# Designing a minibinder against a Flavobacterium N-acetyltransferase

The target was an N-acetyltransferase from Flavobacterium, a type of enzyme that transfers acetyl groups to amines.

Target sequence: MIAFPNKFVSLETERLLLKEISMQDLDFLFEIRNNEDNNRYIGRKKSSLEQVQQFITDRIEDFKAKRGIVWMIYDKESQQNIGSVCYWNFNSEAISAEIGYELASEFQGKGFMQEALSKVIDFGFNELNLQTIEAFTDEKNTASIKALEKFHFIQNTAFESDEVESLIMFTLTSTQL

Starting binder, 75 residues: MIEPINVDIGDPMSQYEYDDGRYSIKIAAGFAIYIRVTVINNETGRRTEVFFRAEDPDEVVERAEEILEEFIEEE

The target's site combined strand residues such as C86, W88 and F136, helical residues such as R33, I42, F55 and R59, and loops including G43–K45 and F159–S166. All structures and binding effects described here came from computational prediction, not from experiments. Each candidate was made by mutating the best design so far, initially the starting binder.

## 1. F51L and E55K

Next to the starting design, the F51L/E55K variant was predicted to bind the target worse. In the binder's fourth strand, F51 had rested against target F136, F159 and L167. The smaller leucine kept the backbone hydrogen bond to target S161 but no longer reached L167. Binder loop residue 55 lost only a glancing contact with target K45. Poorer filling of the hydrophobic patch was a plausible cause, though neither mutation was tested alone. Both were dropped.

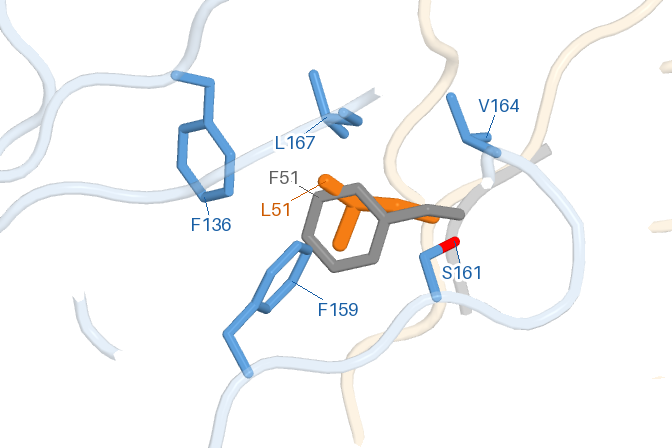
F51L beside target F136, F159 and L167, with the old side chain gray, the new one orange and target residues blue. The close-ups each come from a single predicted structure, whose polar contacts are dashed; the discussion ignores those that don't recur across predictions.

## 2. G10N

The binder bearing G10N was predicted to perform like the starting design. This loop glycine had only brushed target G43–K45, whereas asparagine packed against K45. Next door, binder D11 traded its salt bridge with target R33 for one with R59, and binder A32 left target T137. Gains and losses may have cancelled, and the mutation was not kept.

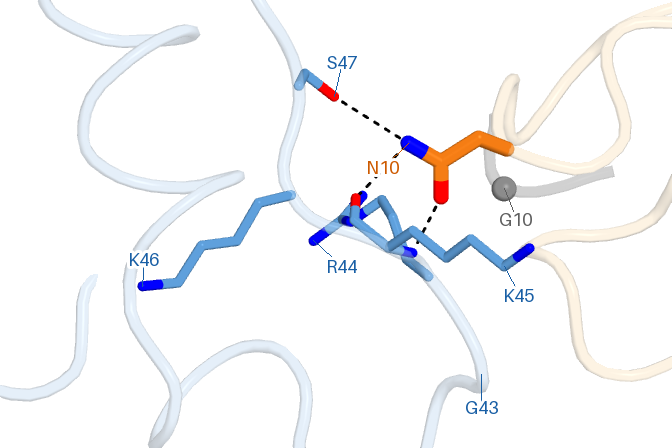
G10N beside target residues G43 to S47.

## 3. E3P, I33A and Y34H

After E3P, I33A and Y34H, the binder was predicted to bind tighter. All three lay in binder loops, with position 3 away from the interface. Binder I33 had leaned on target G43, while alanine made a backbone-to-backbone hydrogen bond with target I42, perhaps because a smaller side chain let the chains approach. Binder H34 kept the tyrosine's packing on target V164 and L167 but lost its contact with F136 and hydrogen bond to E98. Credit could not be divided, and all three were carried forward.

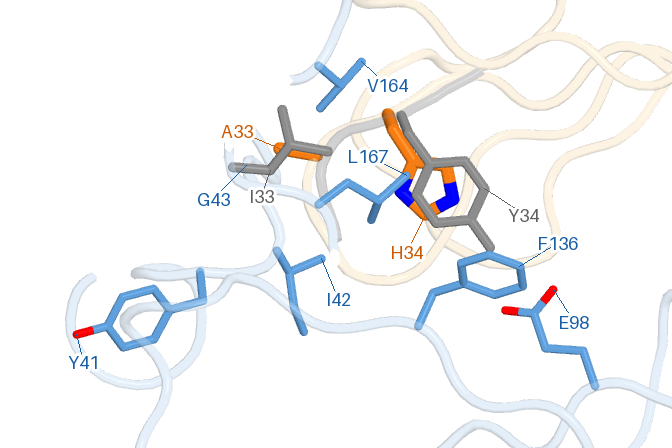
I33A and Y34H among target I42, G43, E98, F136, V164 and L167.

## 4. G10E, P12G and K26S

Compared with candidate 3, the G10E/P12G/K26S variant was predicted to bind far worse. No reliable bound arrangement emerged, so only the old contacts offered clues. Binder G10 had skimmed target I42–K45, P12 had packed on target I42, and K26, in the second strand, had hydrogen-bonded to target N89. Replacing rigid proline with glycine may have loosened the loop, but any of the mutations could have contributed. None was kept.

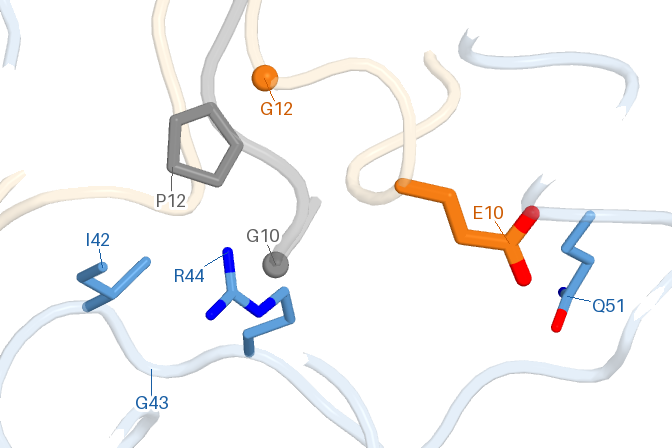
G10E and P12G, overlaid on the earlier design's pose, near target I42, G43 and R44.

## 5. I9V and A29R

The binder bearing I9V and A29R outperformed the best design so far in the prediction. Binder loop position 9 made no lasting contact with either side chain. In the second strand, A29 had barely reached target W88, but arginine hydrogen-bonded to the backbone of target I42 and G43. Its long side chain ends in hydrogen-bond donors that suit exposed carbonyls, making it the likelier contributor, although it was not isolated. Binder M13 lost a backbone hydrogen bond to target R59. Both mutations were carried forward.

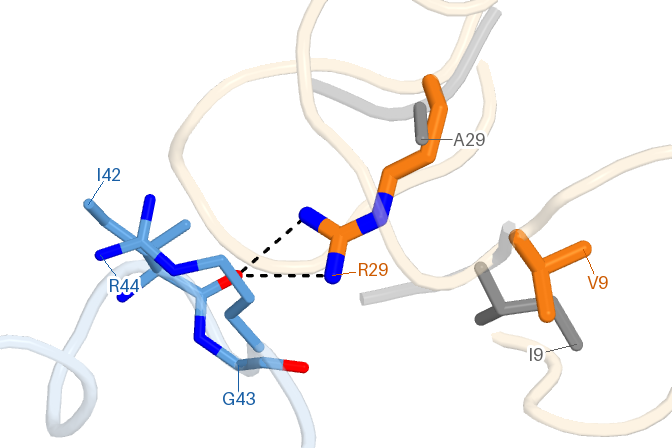
A29R and I9V, shown with target I42, G43 and R44.

## 6. D11W, Q15D and A32H

After D11W, Q15D and A32H, predicted binding was far weaker, and the binder shifted on the target. Binder D11 had formed a salt bridge with target R33. Tryptophan could not, and instead packed on target F55, R59, V70, C86 and W88, while binder M13 lost R59 and V70. Binder D15 gave up the glutamine's contacts with target R67, and H32 added target F136 to the alanine's T137 contact. The bulky tryptophan seemed to compete with the methionine, a reminder that new contacts can displace existing ones. The set was discarded.

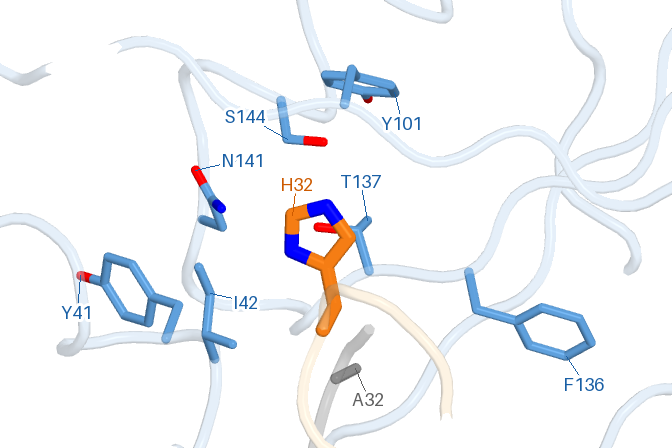
A32H near target Y101, F136 and T137.

## 7. G10N

Next to candidate 5, the G10N variant was predicted to bind the target better. Where the binder's glycine had grazed target R44, asparagine packed on R44 and K45 and hydrogen-bonded to the K45 backbone. Unlike in candidate 2, binder D11 kept its salt bridge with target R33. The mutations accepted since then may have positioned the loop to use the amide, so a neutral mutation can merit another try in a new background. G10N was carried forward.

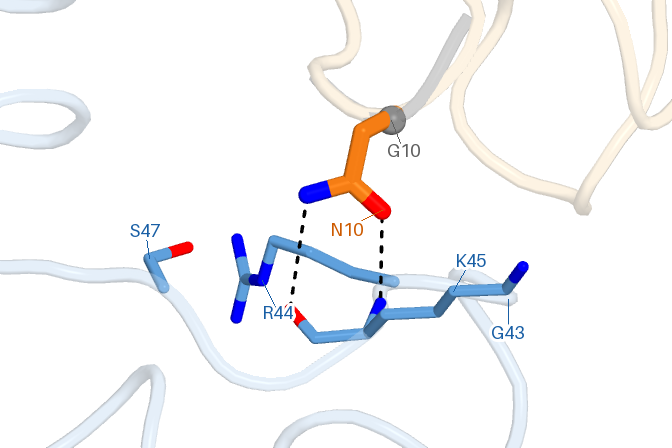
G10N alongside target G43, R44, K45 and S47.

## 8. D11E, A28G and E65D

The binder bearing D11E, A28G and E65D was predicted to underperform candidate 7 by a wide margin. Binder E11 paired with target R59 instead of R33 and sat near the like charges of target D58 and D62. Binder M13 lost target V70 and C86. In the second strand, A28G removed a methyl group that had packed on target W88, while helix position 65 stayed out of contact. Charge repulsion and lost packing were both plausible causes, and nothing was kept.

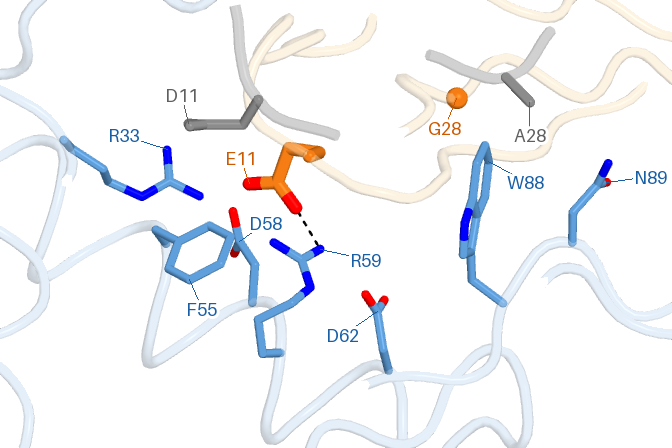
D11E and A28G with target R33, D58, R59, D62 and W88.

## 9. M13G and P57E

After M13G and P57E, the binder was expected to bind far more loosely. In the binder's first strand, M13 had nestled among target R59, V70, C86 and W88. Glycine, lacking a side chain, merely brushed target D62, and binder P12, Q15 and K26 also lost contacts. Binder helix position 57 had no steady partner before or after, which pointed toward the methionine as an anchor. Both mutations were dropped.

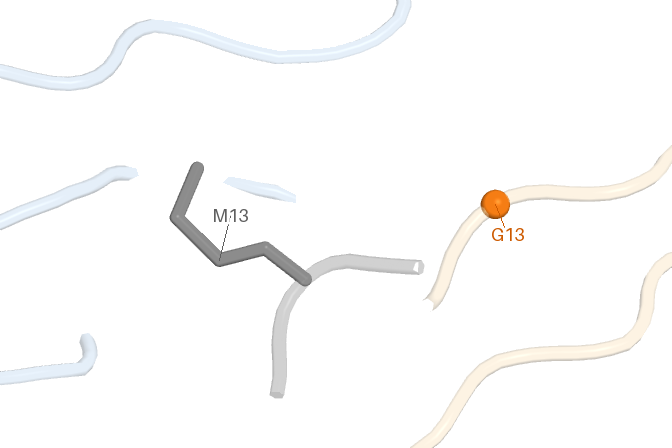
M13G, with the old binder overlaid on the new pose and no target residue close enough to draw.

## 10. I2L, I72K and E74G

Next to the best design so far, the I2L/I72K/E74G variant was predicted to bind about equally well. Neither binder loop position 2 nor helix positions 72 and 74 held a steady target contact, before or after, which fitted the result. Candidate 7 remained in place.

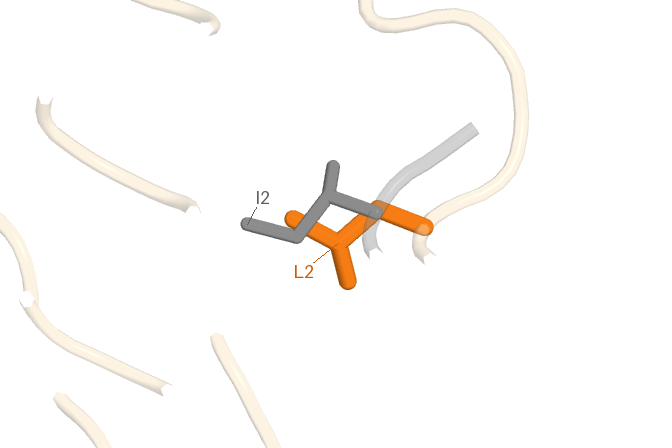
I2L, with no target residue near enough to draw.

## 11. I2L, D11E and M13G

The binder bearing I2L, D11E and M13G fell far behind candidate 7 in predicted binding, and its pose moved. Binder position 2 remained out of contact. Positions 11 and 13 lost their hold on the target, including the R33 salt bridge and the packing around W88, and binder N10 let go of target K45. The whole segment seemed to have been dislodged, and the mutations were rejected.

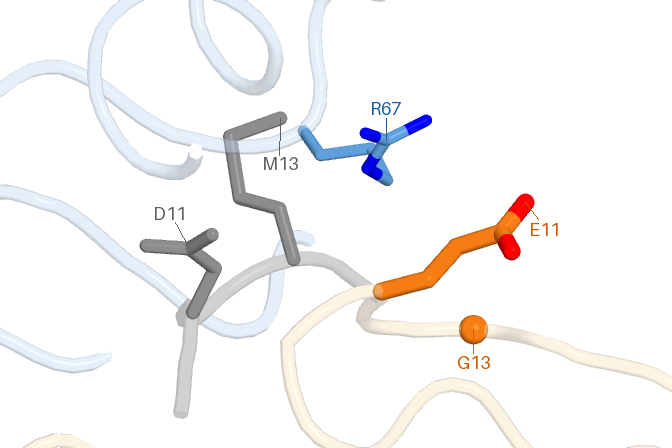
D11E and M13G near target R67, with the old binder overlaid on the new pose.

## 12. N6K and M13G

After N6K and M13G, modelled binding was far weaker. Binder loop position 6 had no stable contact in either form, and G13 only grazed target R67. Binder N10 lost its packing on target R44 and K45, and P12 left target I42. As in candidate 9, removing the methionine appeared to unseat its neighbours. Neither mutation was kept.

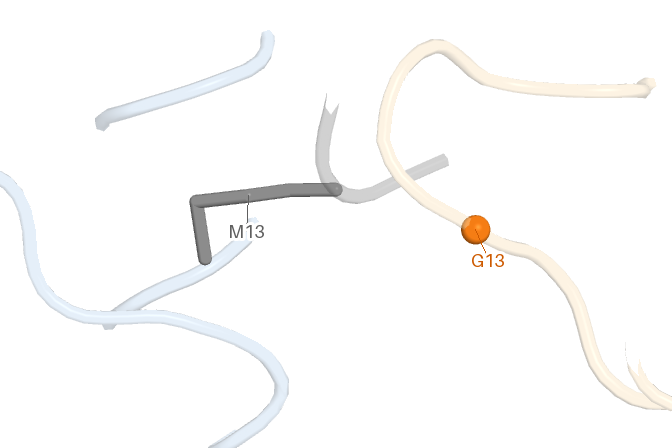
M13G, with the old binder laid onto the new pose and no target residue within drawing range.

## 13. P12S, F31L and R47N

Against the best design so far, the P12S/F31L/R47N variant was predicted to bind far worse. It had no trustworthy pose from which to read new contacts. Previously, binder P12 had packed on target I42, loop residue F31 on target C86, W88 and G100, and fourth-strand R47 had formed a salt bridge with target E93. The mutations removed a rigid ring, an aromatic surface and a positive charge together, so blame could not be assigned. All were dropped.

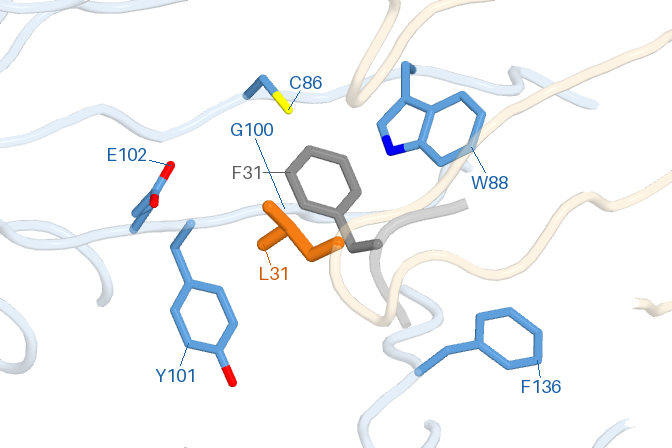
F31L among target C86, W88 and G100.

## 14. D11E and M13G

The binder bearing D11E and M13G was predicted to perform far below candidate 7. Binder E11 barely reached target F55 and R59, without the R33 salt bridge, and G13 barely reached target D62 and W88. Binder P12 picked up target R59 and W88, but N10 lost R44 and K45. Proline apparently could not substitute for the methionine's packing, and the pair was discarded.

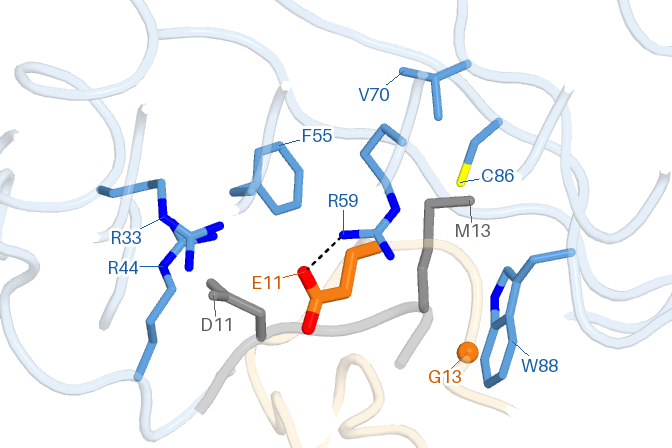
M13G and D11E with target R33, F55, R59, V70, C86 and W88.

## 15. D11E

After D11E alone, the binder was predicted to bind far more loosely. The charge was unchanged, but the side chain was one methylene longer. As in candidate 8, it swapped target R33 for R59 and approached the acidic D58 and D62. Binder P12 lost target I42, and M13 lost target R59 and V70. This isolated mutation suggested that aspartate's short reach mattered as well as its charge. D11 was retained.

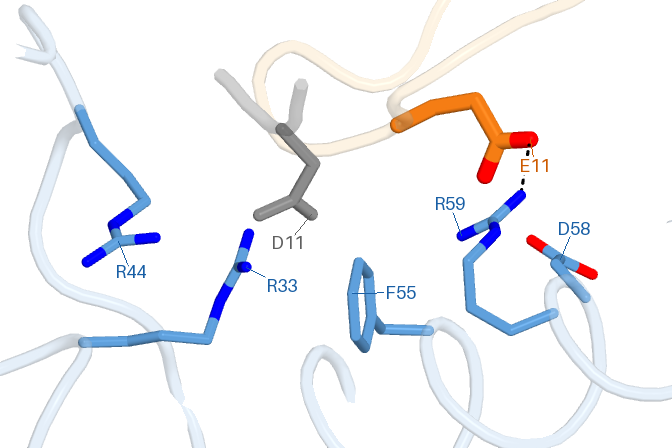
D11E with target R33, F55, D58 and R59.

## 16. D11E and I25V

Next to candidate 7, the D11E/I25V variant was predicted to bind far worse. Binder position 25, in the second strand, had no steady contact either way. Binder E11 now paired with target R67 rather than R33, still near D58, while binder N10, P12 and M13 each lost packing. D11E alone could account for the result, and neither mutation was kept.

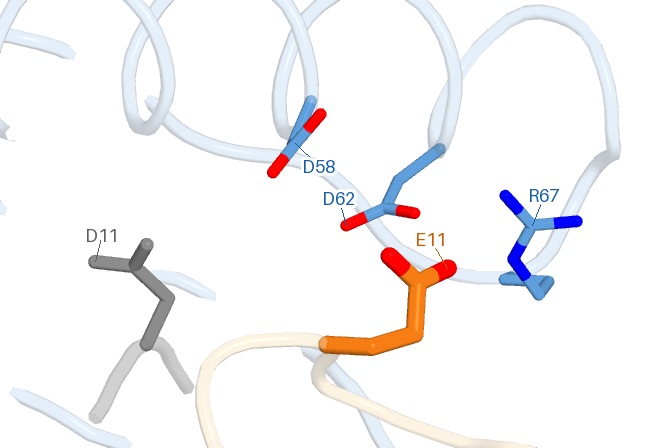
D11E near target D58, D62 and R67, with the old binder overlaid on the new pose.

## What this target wants from a binder

The best design overall was candidate 7, carrying E3P, I9V, G10N, A29R, I33A and Y34H. It had a confidently modelled interface and was predicted to bind far better than the start.

Final sequence: MIPPINVDVNDPMSQYEYDDGRYSIKIARGFAAHIRVTVINNETGRRTEVFFRAEDPDEVVERAEEILEEFIEEE

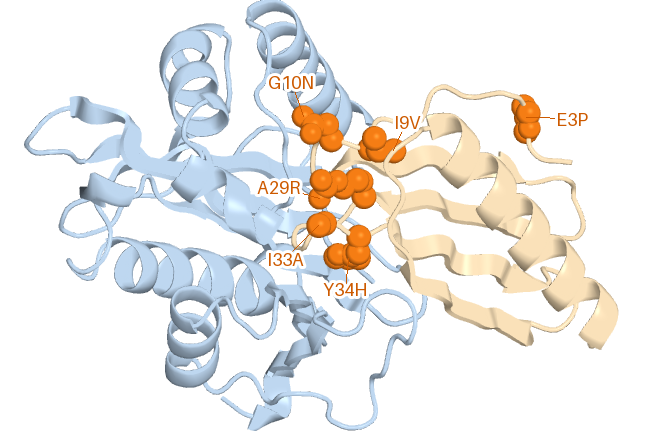
The final complex, with the target pale blue, the binder pale orange and side chains that differ from the start as orange spheres.

The predictions favored a precisely fitted segment at binder positions 10–13: asparagine against the target's K45 backbone, short acidic aspartate facing R33, proline on I42, and hydrophobic methionine among V70, C86 and W88. The best design also used binder R29 and a small A33 to hydrogen-bond with the target backbone around I42, though their evidence came from grouped mutations.

Aromatic side chains covered the target's hydrophobic patches, with binder F31 by W88 and H34 and F51 by F136 and L167. Binder R36, R47 and R63 formed salt bridges with target E98/E134, E93 and E163 respectively, but were never tested individually.

The predictions argued most clearly against lengthening binder D11, even to glutamate, and against stripping M13 to glycine. More tentatively, they favored keeping P12 and avoiding smaller side chains at F31 and F51.